The starting design was a 68-residue minibinder against an HPt (histidine-containing phosphotransfer) domain-containing protein from Pseudomonadota.

Target sequence: MSDPVLNLDKLNAWRQMDPEGGAGFIKKLITIYLSSAPAFQIRIEHAIQAADSDALVRAAHTFKSSASNIGAELLADICRQLEEYGDKNQLSEATELLVEMQNESQRVITALKELLEEC

Starting design: MSLEEIIRETKKAIRFYETIDSAKARRAVRFLKEFLRFLEERGRGEPSSNLEAMFKILVSLLYALVAQ

Folding the sequences together gives this model.
């Protein structure tokens, strides 16, 4: 693995500004992501299975934004490609990307849980 | 966005989530109130572009939380 799962620059900026010092805001941001990310992953899968390009675009867009905000840059890029395939109604291409999305999403979840343990 | 605009938008978000009867919306309100205190007490000491970036991250993640 040559690239990190998480780019911590955005999260570290929050850490530096935390009024209590330490991981208060970061822990809350991570917990919020973990509470919602599995649902968006499932919505992407269902949209592709149903051949529903509009649902795919909406779910991929939200998951892309959430992933980008937590520093999961590869996952965000995968979601951007899924969003693009949905916009172009290229569901066969979107289907081919599902396993990569699922694997990277799990890697992100694992990495975030490890960060919570370190807090 | 200016600090004053970010404060105003944070207050609007609080009012919005206060209308939603769910545990997830109540969590969103609590976090937004913590952020609002930070903006009011320390916001003038930070570049407004940094505060805007923080606000956008927070709003995006809270939307995903409450919408699921």

All structures and binding outcomes here were predicted computationally, and none was measured.

The binder rested on the target through its second and third helices. On helix 2, Phe31 lay against target Phe25, Lys28, Leu29 and Ile32, while Glu34 formed a salt bridge with that lysine. Helix 3 ran from Met54, beside target Trp14 and Met17, through Leu61 to Ala64, beside target Phe40. The terminal Gln68 hydrogen-bonded to the backbone of target Ser35.

Each trial was made from, and compared with, the best design so far, called the parent sequence.

## Trial 1

Ala64→Val enlarged a helix 3 residue that touched target Phe40. Predicted affinity matched that of the parent sequence, which was retained. Valine also reached target Thr62, but binder Leu61 lost target Leu29 and Tyr33, so the changes may have offset each other.

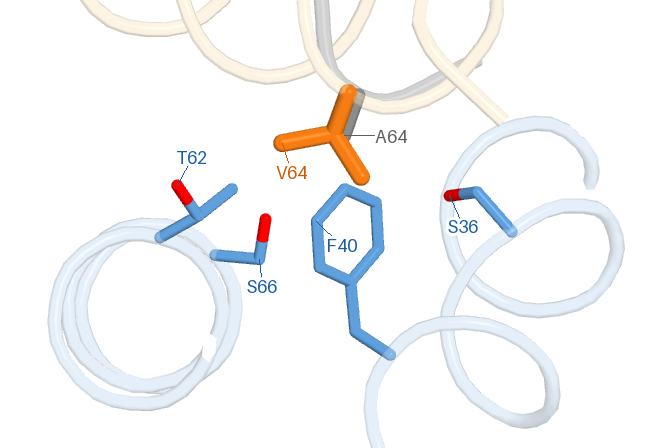
Ala64→Val near target Ser36, Phe40, Thr62 and Ser66, with the old side chain gray, the new one orange and target residues blue. These views use one predicted model apiece and draw its polar contacts as dashes; only those that persist from model to model count as bonds in the text.

## Trial 2

Ala67→Asn changed a position at the end of helix 3 that had no stable target contact. The variant gained predicted affinity and became the parent sequence. Asn67 made a backbone hydrogen bond to target Arg43, binder Gln68 reached target Phe40, and binder Arg42 bonded to the backbone of target Met17. Asparagine may have helped by settling the helix end against the target.

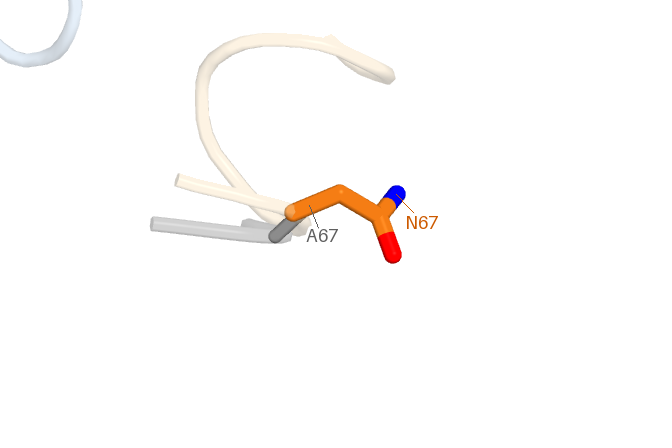
Ala67→Asn, with no target residue near enough to be drawn.

## Trial 3

In Arg42→Glu/Leu62→Trp/Gln68→Phe, the arginine had touched target Met17 and Pro19, the leucine target Ile32, and the glutamine target Ser35, Ser36, Ala39 and Phe40. The variant was predicted to bind far more loosely than the parent sequence. It could not be placed reliably, so no contacts explained the loss. Crowding by the aromatic rings and lost hydrogen bonds were both possible causes.

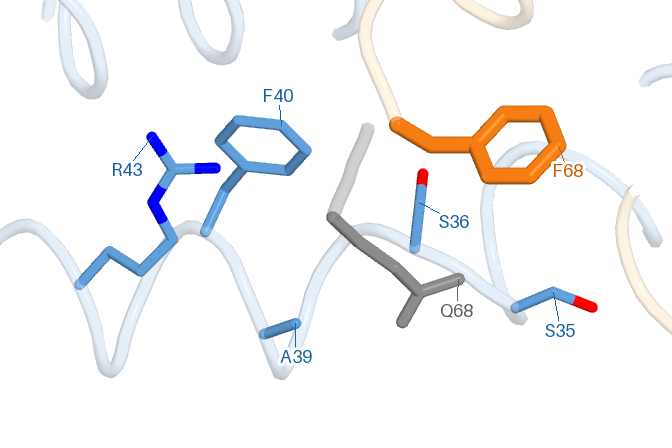
Gln68→Phe, overlaid on the parent's pose, with target Ser35, Ser36, Ala39, Phe40 and Arg43.

## Trial 4

Phe31→Val/Ile57→Glu/Leu61→Ser changed three hydrophobic residues. Phe31 had covered the patch around target Leu29, Ile57 had met target Lys10, Trp14 and Asn69, and Leu61 target Leu29, Tyr33, Ser66 and Asn69. According to the model, binding decreased greatly. No dependable binding arrangement emerged. Polar side chains in the middle of helix 3 probably suited the largely hydrophobic surface poorly, although no substitution was tested alone.

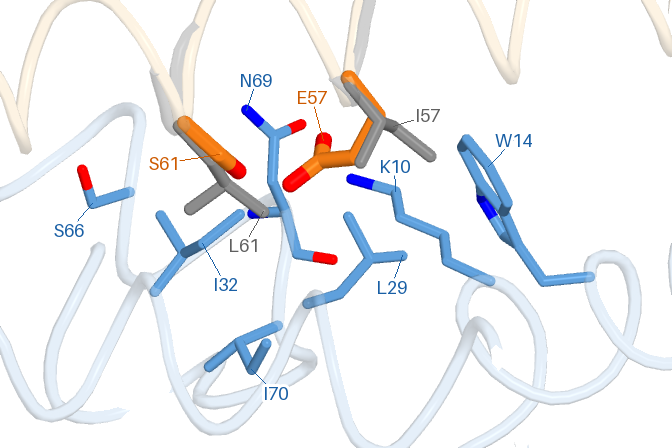
Leu61→Ser and Ile57→Glu, overlaid on the parent's pose, with target Lys10, Trp14, Leu29, Ile32, Ser66, Asn69 and Ile70.

## Trial 5

Asn50→Arg/Val59→Ala/Ser60→Asp fell on helix 3, where Ser60 had hydrogen-bonded to target Asn69 and the other two had no lasting contact. Predicted affinity improved, and all three were carried forward. Asp60 bonded to target Ser65 as well as Asn69, Arg50 touched target Gln16, and Ala59 stayed out of the interface. A carboxylate can accept hydrogen bonds from neighbouring donors, making Asp60 a plausible but unproven contributor.

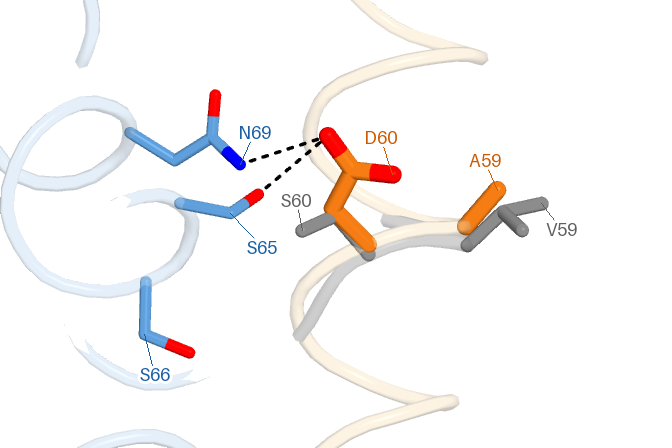
Ser60→Asp and Val59→Ala with target Ser65, Ser66 and Asn69.

## Trial 6

Phe31→Asp/Arg50→Asn/Ile57→Ala removed the ring lying on target Phe25, Lys28, Leu29 and Ile32, reverted the arginine beside target Gln16, and shortened the residue on target Lys10, Trp14 and Asn69. Together they boosted predicted binding, giving a new parent sequence.

Asp31 formed a salt bridge with target Lys28, Asn50 touched target Met17, and Ala57 kept target Trp14 and Asn69. Binder Arg27 gained a hydrogen bond to target Thr31, and binder Phe35 moved from target Trp14 and Met17 to Phe25. Charge pairing and a resettled helix 2 may have outweighed the lost aromatic packing.

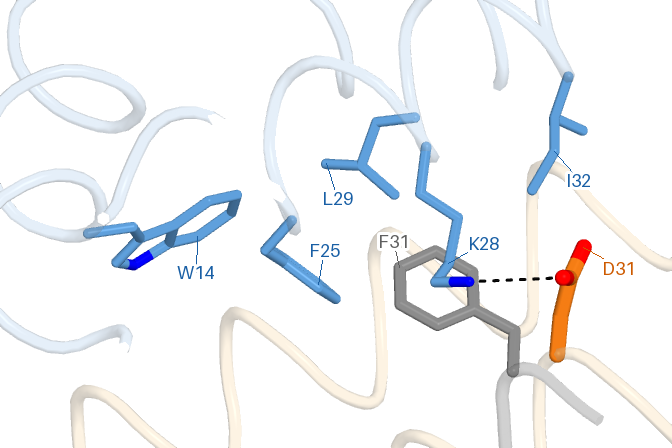
Phe31→Asp with target Trp14, Phe25, Lys28, Leu29 and Ile32.

## Trial 7

Asp31→Trp/Arg42→Met/Gln68→Ser replaced residues that had paired with target Lys28, touched target Pro19 and bonded to target Ser35, respectively. Computed affinity decreased relative to the parent sequence. Trp31 lay on target Lys28, Thr31 and Ile32, Met42 only grazed target Pro19, and Ser68 kept target Ser36 and Phe40. The added packing apparently did not repay the loss of the salt bridge and hydrogen bonds.

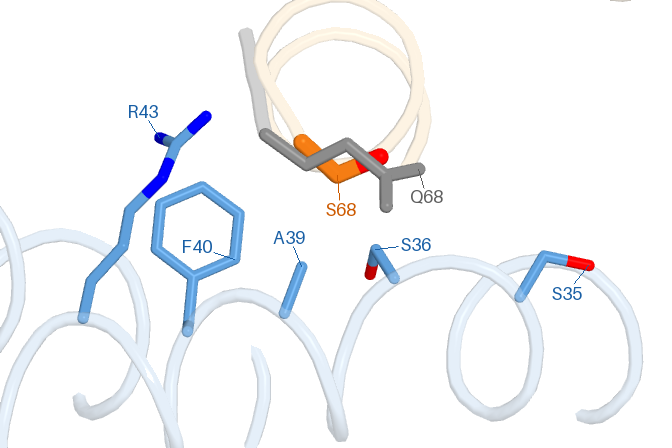
Gln68→Ser with target Ser35, Ser36, Ala39, Phe40 and Arg43.

## Trial 8

Asp31→Ile/Asn67→Trp/Gln68→Tyr exchanged the polar partners of target Lys28, Arg43 and Ser35. The variant lost a great deal of predicted affinity. Ile31 touched only target Ile32, Trp67 found no stable partner, and Tyr68 shifted to target Phe40 and Arg43. All three positions lost their polar interactions, which probably contributed to the drop.

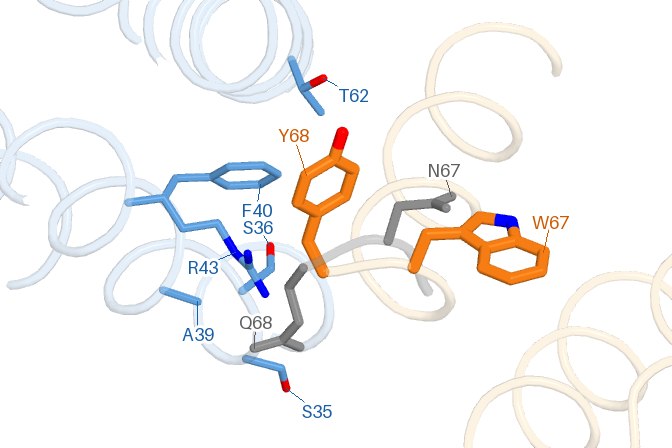
Gln68→Tyr and Asn67→Trp with target Ser35, Ser36, Ala39, Phe40, Arg43 and Thr62.

## Trial 9

Arg27→Glu reversed the charge of a helix 2 residue that had hydrogen-bonded to target Thr31 and Ser35. The variant was predicted to be on par with the parent sequence and was not adopted. Glu27 made no persistent contact, and binder Gln68 lost its bond to the backbone of target Ser35. These hydrogen bonds seemed dispensable, perhaps because water could replace them.

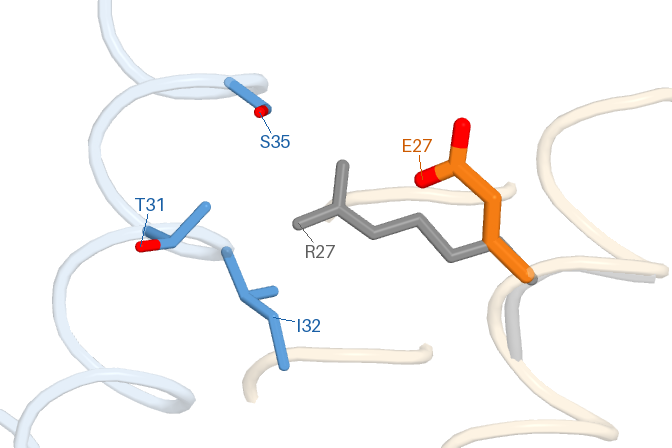
Arg27→Glu with target Thr31, Ile32 and Ser35.

## Trial 10

In Arg27→Glu/Lys56→Arg/Asp60→Glu, Arg27 had bonded to target Thr31 and Ser35, Lys56 had brushed target Asn69, and Asp60 had bonded to target Ser65 and Asn69. In the model, binding was essentially unaffected, and the parent sequence stayed. Glu27 and Arg56 did not engage the target, but Glu60 kept the aspartate's partners, suggesting that this site accepted a carboxylate of either length.

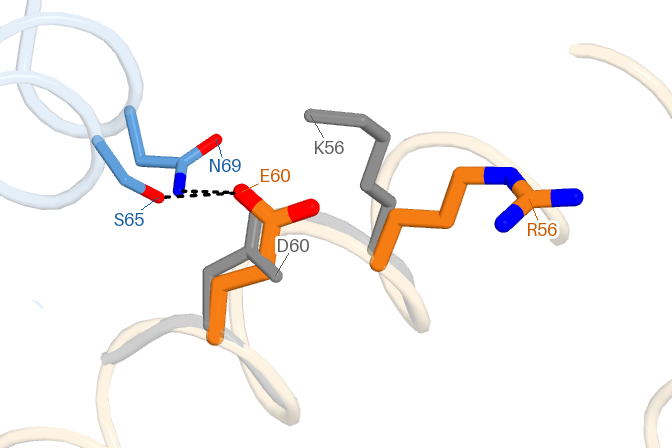
Asp60→Glu and Lys56→Arg with target Ser65 and Asn69.

## Trial 11

Glu46→Trp/Lys56→Tyr/Gln68→His altered a loop residue on target Met17, the lysine near target Asn69 and the glutamine bonded to target Ser35. Predicted affinity worsened sharply. Trp46 spread over target Met17, Asp18 and Pro19, Tyr56 had no regular partner, and His68 kept the glutamine's packing without its hydrogen bond. Binder Phe35 also left target Phe25. That hydrogen bond had been lost harmlessly in trial 9, so the contacts did not readily explain so large a drop.

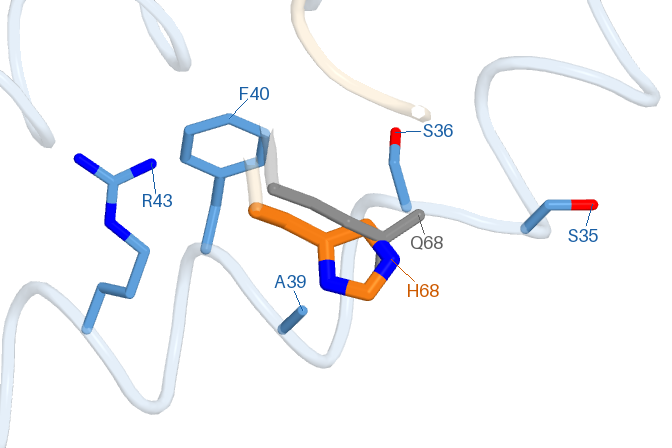
Gln68→His with target Ser35, Ser36, Ala39, Phe40 and Arg43.

## Trial 12

Glu34→Asp/Ala53→Gly/Lys56→Arg changed residues that had paired with target Lys28, rested on target Trp14 and skimmed target Asn69. In this binder they did not appreciably alter predicted binding, and none was kept. Asp34 preserved the salt bridge, Gly53 hardly reached target Trp14, and binder Phe38 picked up target Asp18. The alanine's contact was probably minor or compensated.

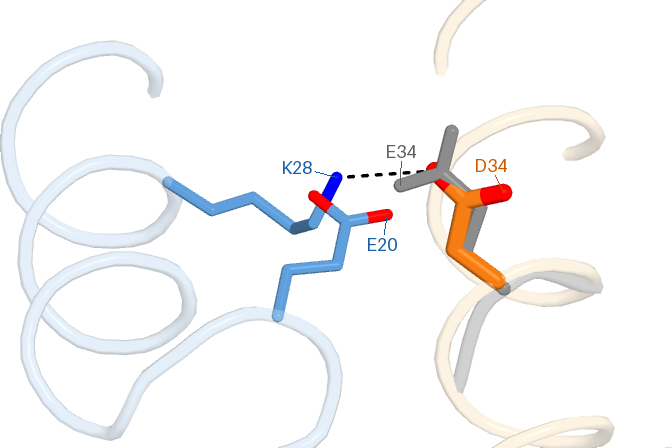
Glu34→Asp with target Glu20 and Lys28.

## Trial 13

In Asp60→Ser/Asn67→Phe/Gln68→Asn, Asp60 had bonded to target Ser65 and Asn69, Asn67 to target Arg43, and Gln68 to target Ser35. Modelled affinity fell relative to the parent sequence. Ser60 held only target Asn69, Phe67 made no stable contact, and Asn68 turned toward target Phe40 and Arg43, bonding to the latter. Undoing interactions gained in trials 2 and 5 may have been the cost.

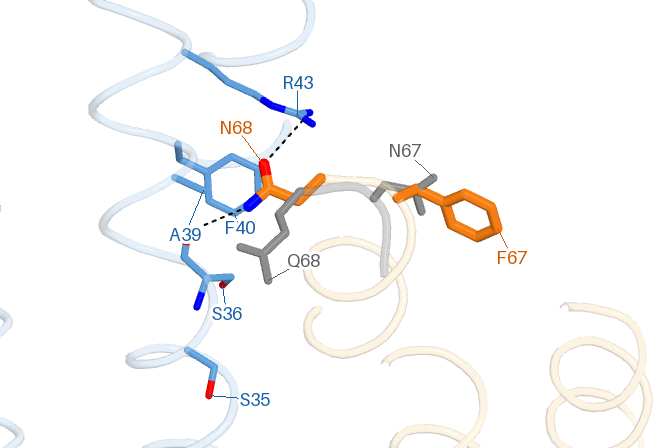
Gln68→Asn and Asn67→Phe with target Ser35, Ser36, Ala39, Phe40 and Arg43.

## Trial 14

Ala64→His put a ring where a methyl group had met target Phe40. The variant lost predicted affinity. His64 touched target Phe40 and Thr62, as valine had in trial 1, but binder Asn67 lost target Arg43, and binder Gln68 lost target Ser35 and Ala39. The larger side chain probably displaced the binder's C-terminal end.

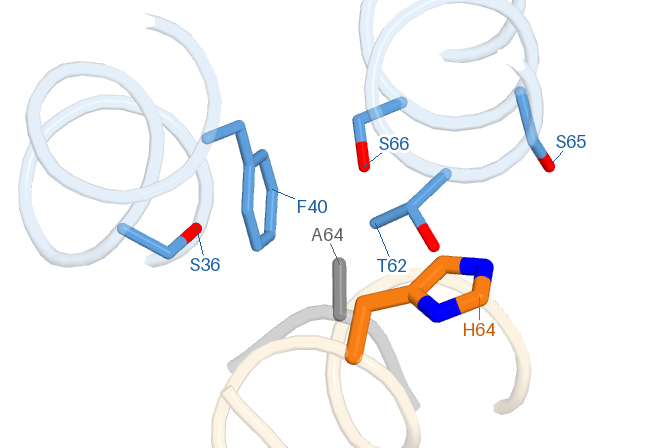
Ala64→His with target Ser36, Phe40, Thr62, Ser65 and Ser66.

## Trial 15

Asp31→Ile/Asp60→Asn/Asn67→Ser neutralised the acids facing target Lys28 and target Ser65 and Asn69, and changed the partner of target Arg43. Binding was predicted to be much looser than for the parent sequence. Ile31 lay against target Lys28 and Ile32 without a salt bridge, while Asn60 and Ser67 made only glancing contacts. Losing polar interactions at separate sites likely added up.

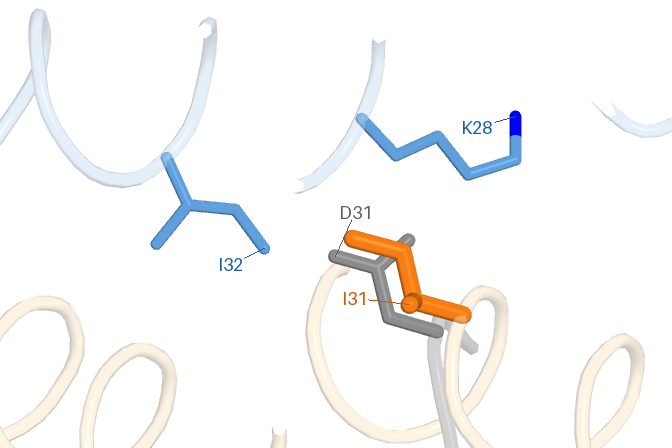
Asp31→Ile with target Lys28 and Ile32.

## Trial 16

Glu34→Asp, now alone, shortened a helix 2 acid paired with target Lys28. According to the model, binding stayed about the same, and the parent sequence kept Glu34. The salt bridge survived, presumably because the flexible lysine could reach either acid.

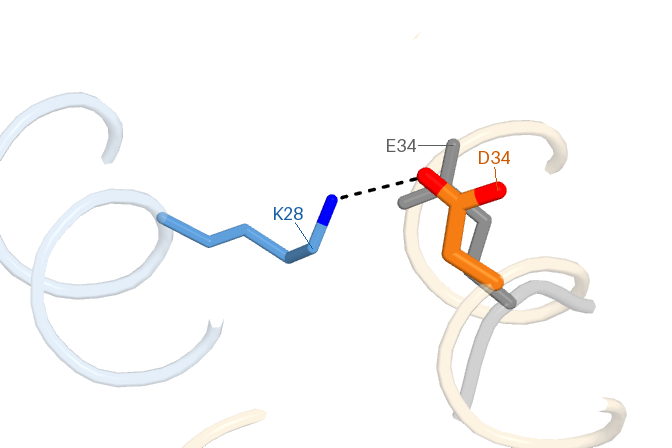
Glu34→Asp with target Lys28.

## Trial 17

Glu46→Thr/Asn50→Val/Lys56→Arg changed two residues lying on target Met17 and the lysine at the edge of target Asn69. Predicted affinity was maintained, and the parent sequence stood. Val50 still touched target Met17, Thr46 scarcely did, binder Met54 lost it, and Arg56 remained unengaged. The exact packing around this target methionine appeared to matter little.

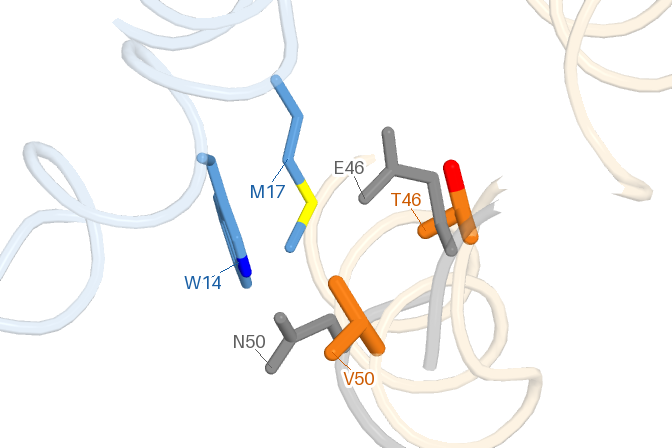
Asn50→Val and Glu46→Thr with target Trp14 and Met17.

## Trial 18

In Ala57→Val/Leu65→Val/Asn67→Met, Ala57 had touched target Trp14 and Asn69, Leu65 target Ile32 and Ser35, and Asn67 target Arg43. The substitutions reduced predicted binding. Val57 added target Leu29, but Val65 made only faint contacts, Met67 made no steady ones, and binder Leu61 lost target Ile32 and Tyr33. Branched valines, which favor helices less than alanine or leucine do, may have changed how helix 3 sat.

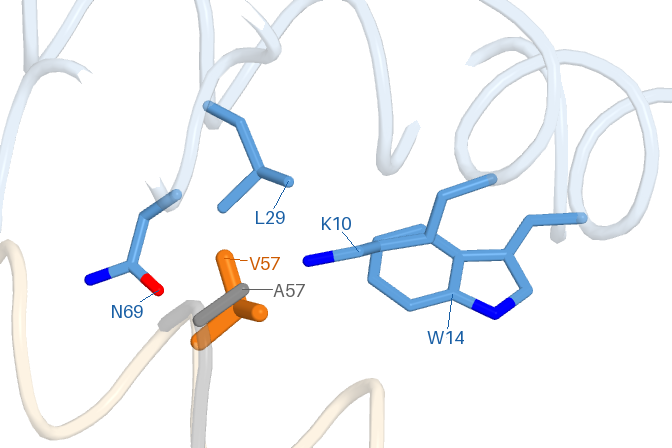
Ala57→Val with target Lys10, Trp14, Leu29 and Asn69.

## Trial 19

In Arg27→Glu/Asp60→Leu/Leu61→Phe, Arg27 had bonded to target Thr31 and Ser35, Asp60 to target Ser65 and Asn69, and Leu61 had nestled among target Leu29, Ile32, Tyr33, Ser66 and Asn69. Predicted affinity dropped far below that of the parent sequence, and the binder's position became uncertain. Arg27→Glu alone had been neutral, which pointed to the other two: leucine's side chain cannot hydrogen-bond, and phenylalanine may not have fitted the pocket.

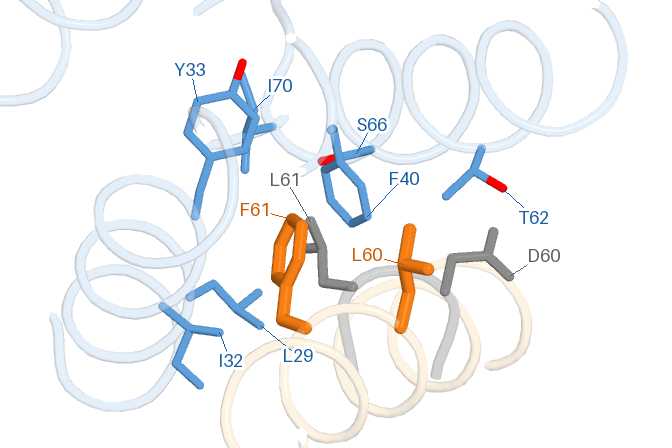
Leu61→Phe and Asp60→Leu, overlaid on the parent's pose, with target Leu29, Ile32, Tyr33, Phe40, Thr62, Ser66 and Ile70.

## The resulting design

The best design was that of trial 6, predicted to bind far better than the start. It carried Phe31→Asp/Ile57→Ala/Val59→Ala/Ser60→Asp/Ala67→Asn, with position 50 back to asparagine.

Final sequence: MSLEEIIRETKKAIRFYETIDSAKARRAVRDLKEFLRFLEERGRGEPSSNLEAMFKALADLLYALVNQ

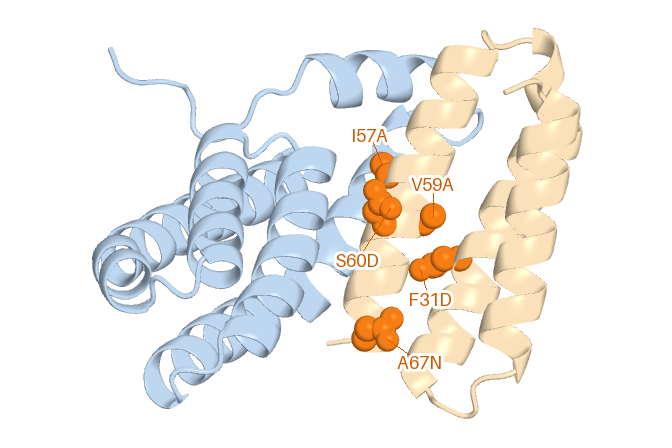
The whole final complex, with the target pale blue, the binder pale orange and side chains that differ from the start as orange spheres.

The predictions favor a hydrophobic face on helix 3, with binder Met54, Leu58, Leu61, Leu62 and Leu65 covering target Trp14, Phe25, Leu29 and Ile32. Around it they favor acids: aspartate at binder position 31 and either acid at 34 for target Lys28, and either acid at binder position 60 for target Ser65 and Asn69. Alanine suits binder positions 57 and 64, and the chain does best ending in Asn67 and Gln68, next to target Phe40 and Arg43. Of the retained substitutions, only Ala67→Asn was shown to help the prediction on its own.

Binder positions 27, 46, 50, 53 and 56 tolerated at least some changes. The predictions disfavor a ring such as histidine at 64, and every variant that replaced Leu61 or Gln68, or removed the acid at 31 or 60, fared worse, though always alongside other substitutions. Overall, they favor snug aliphatic packing bordered by matched polar groups over added aromatic bulk.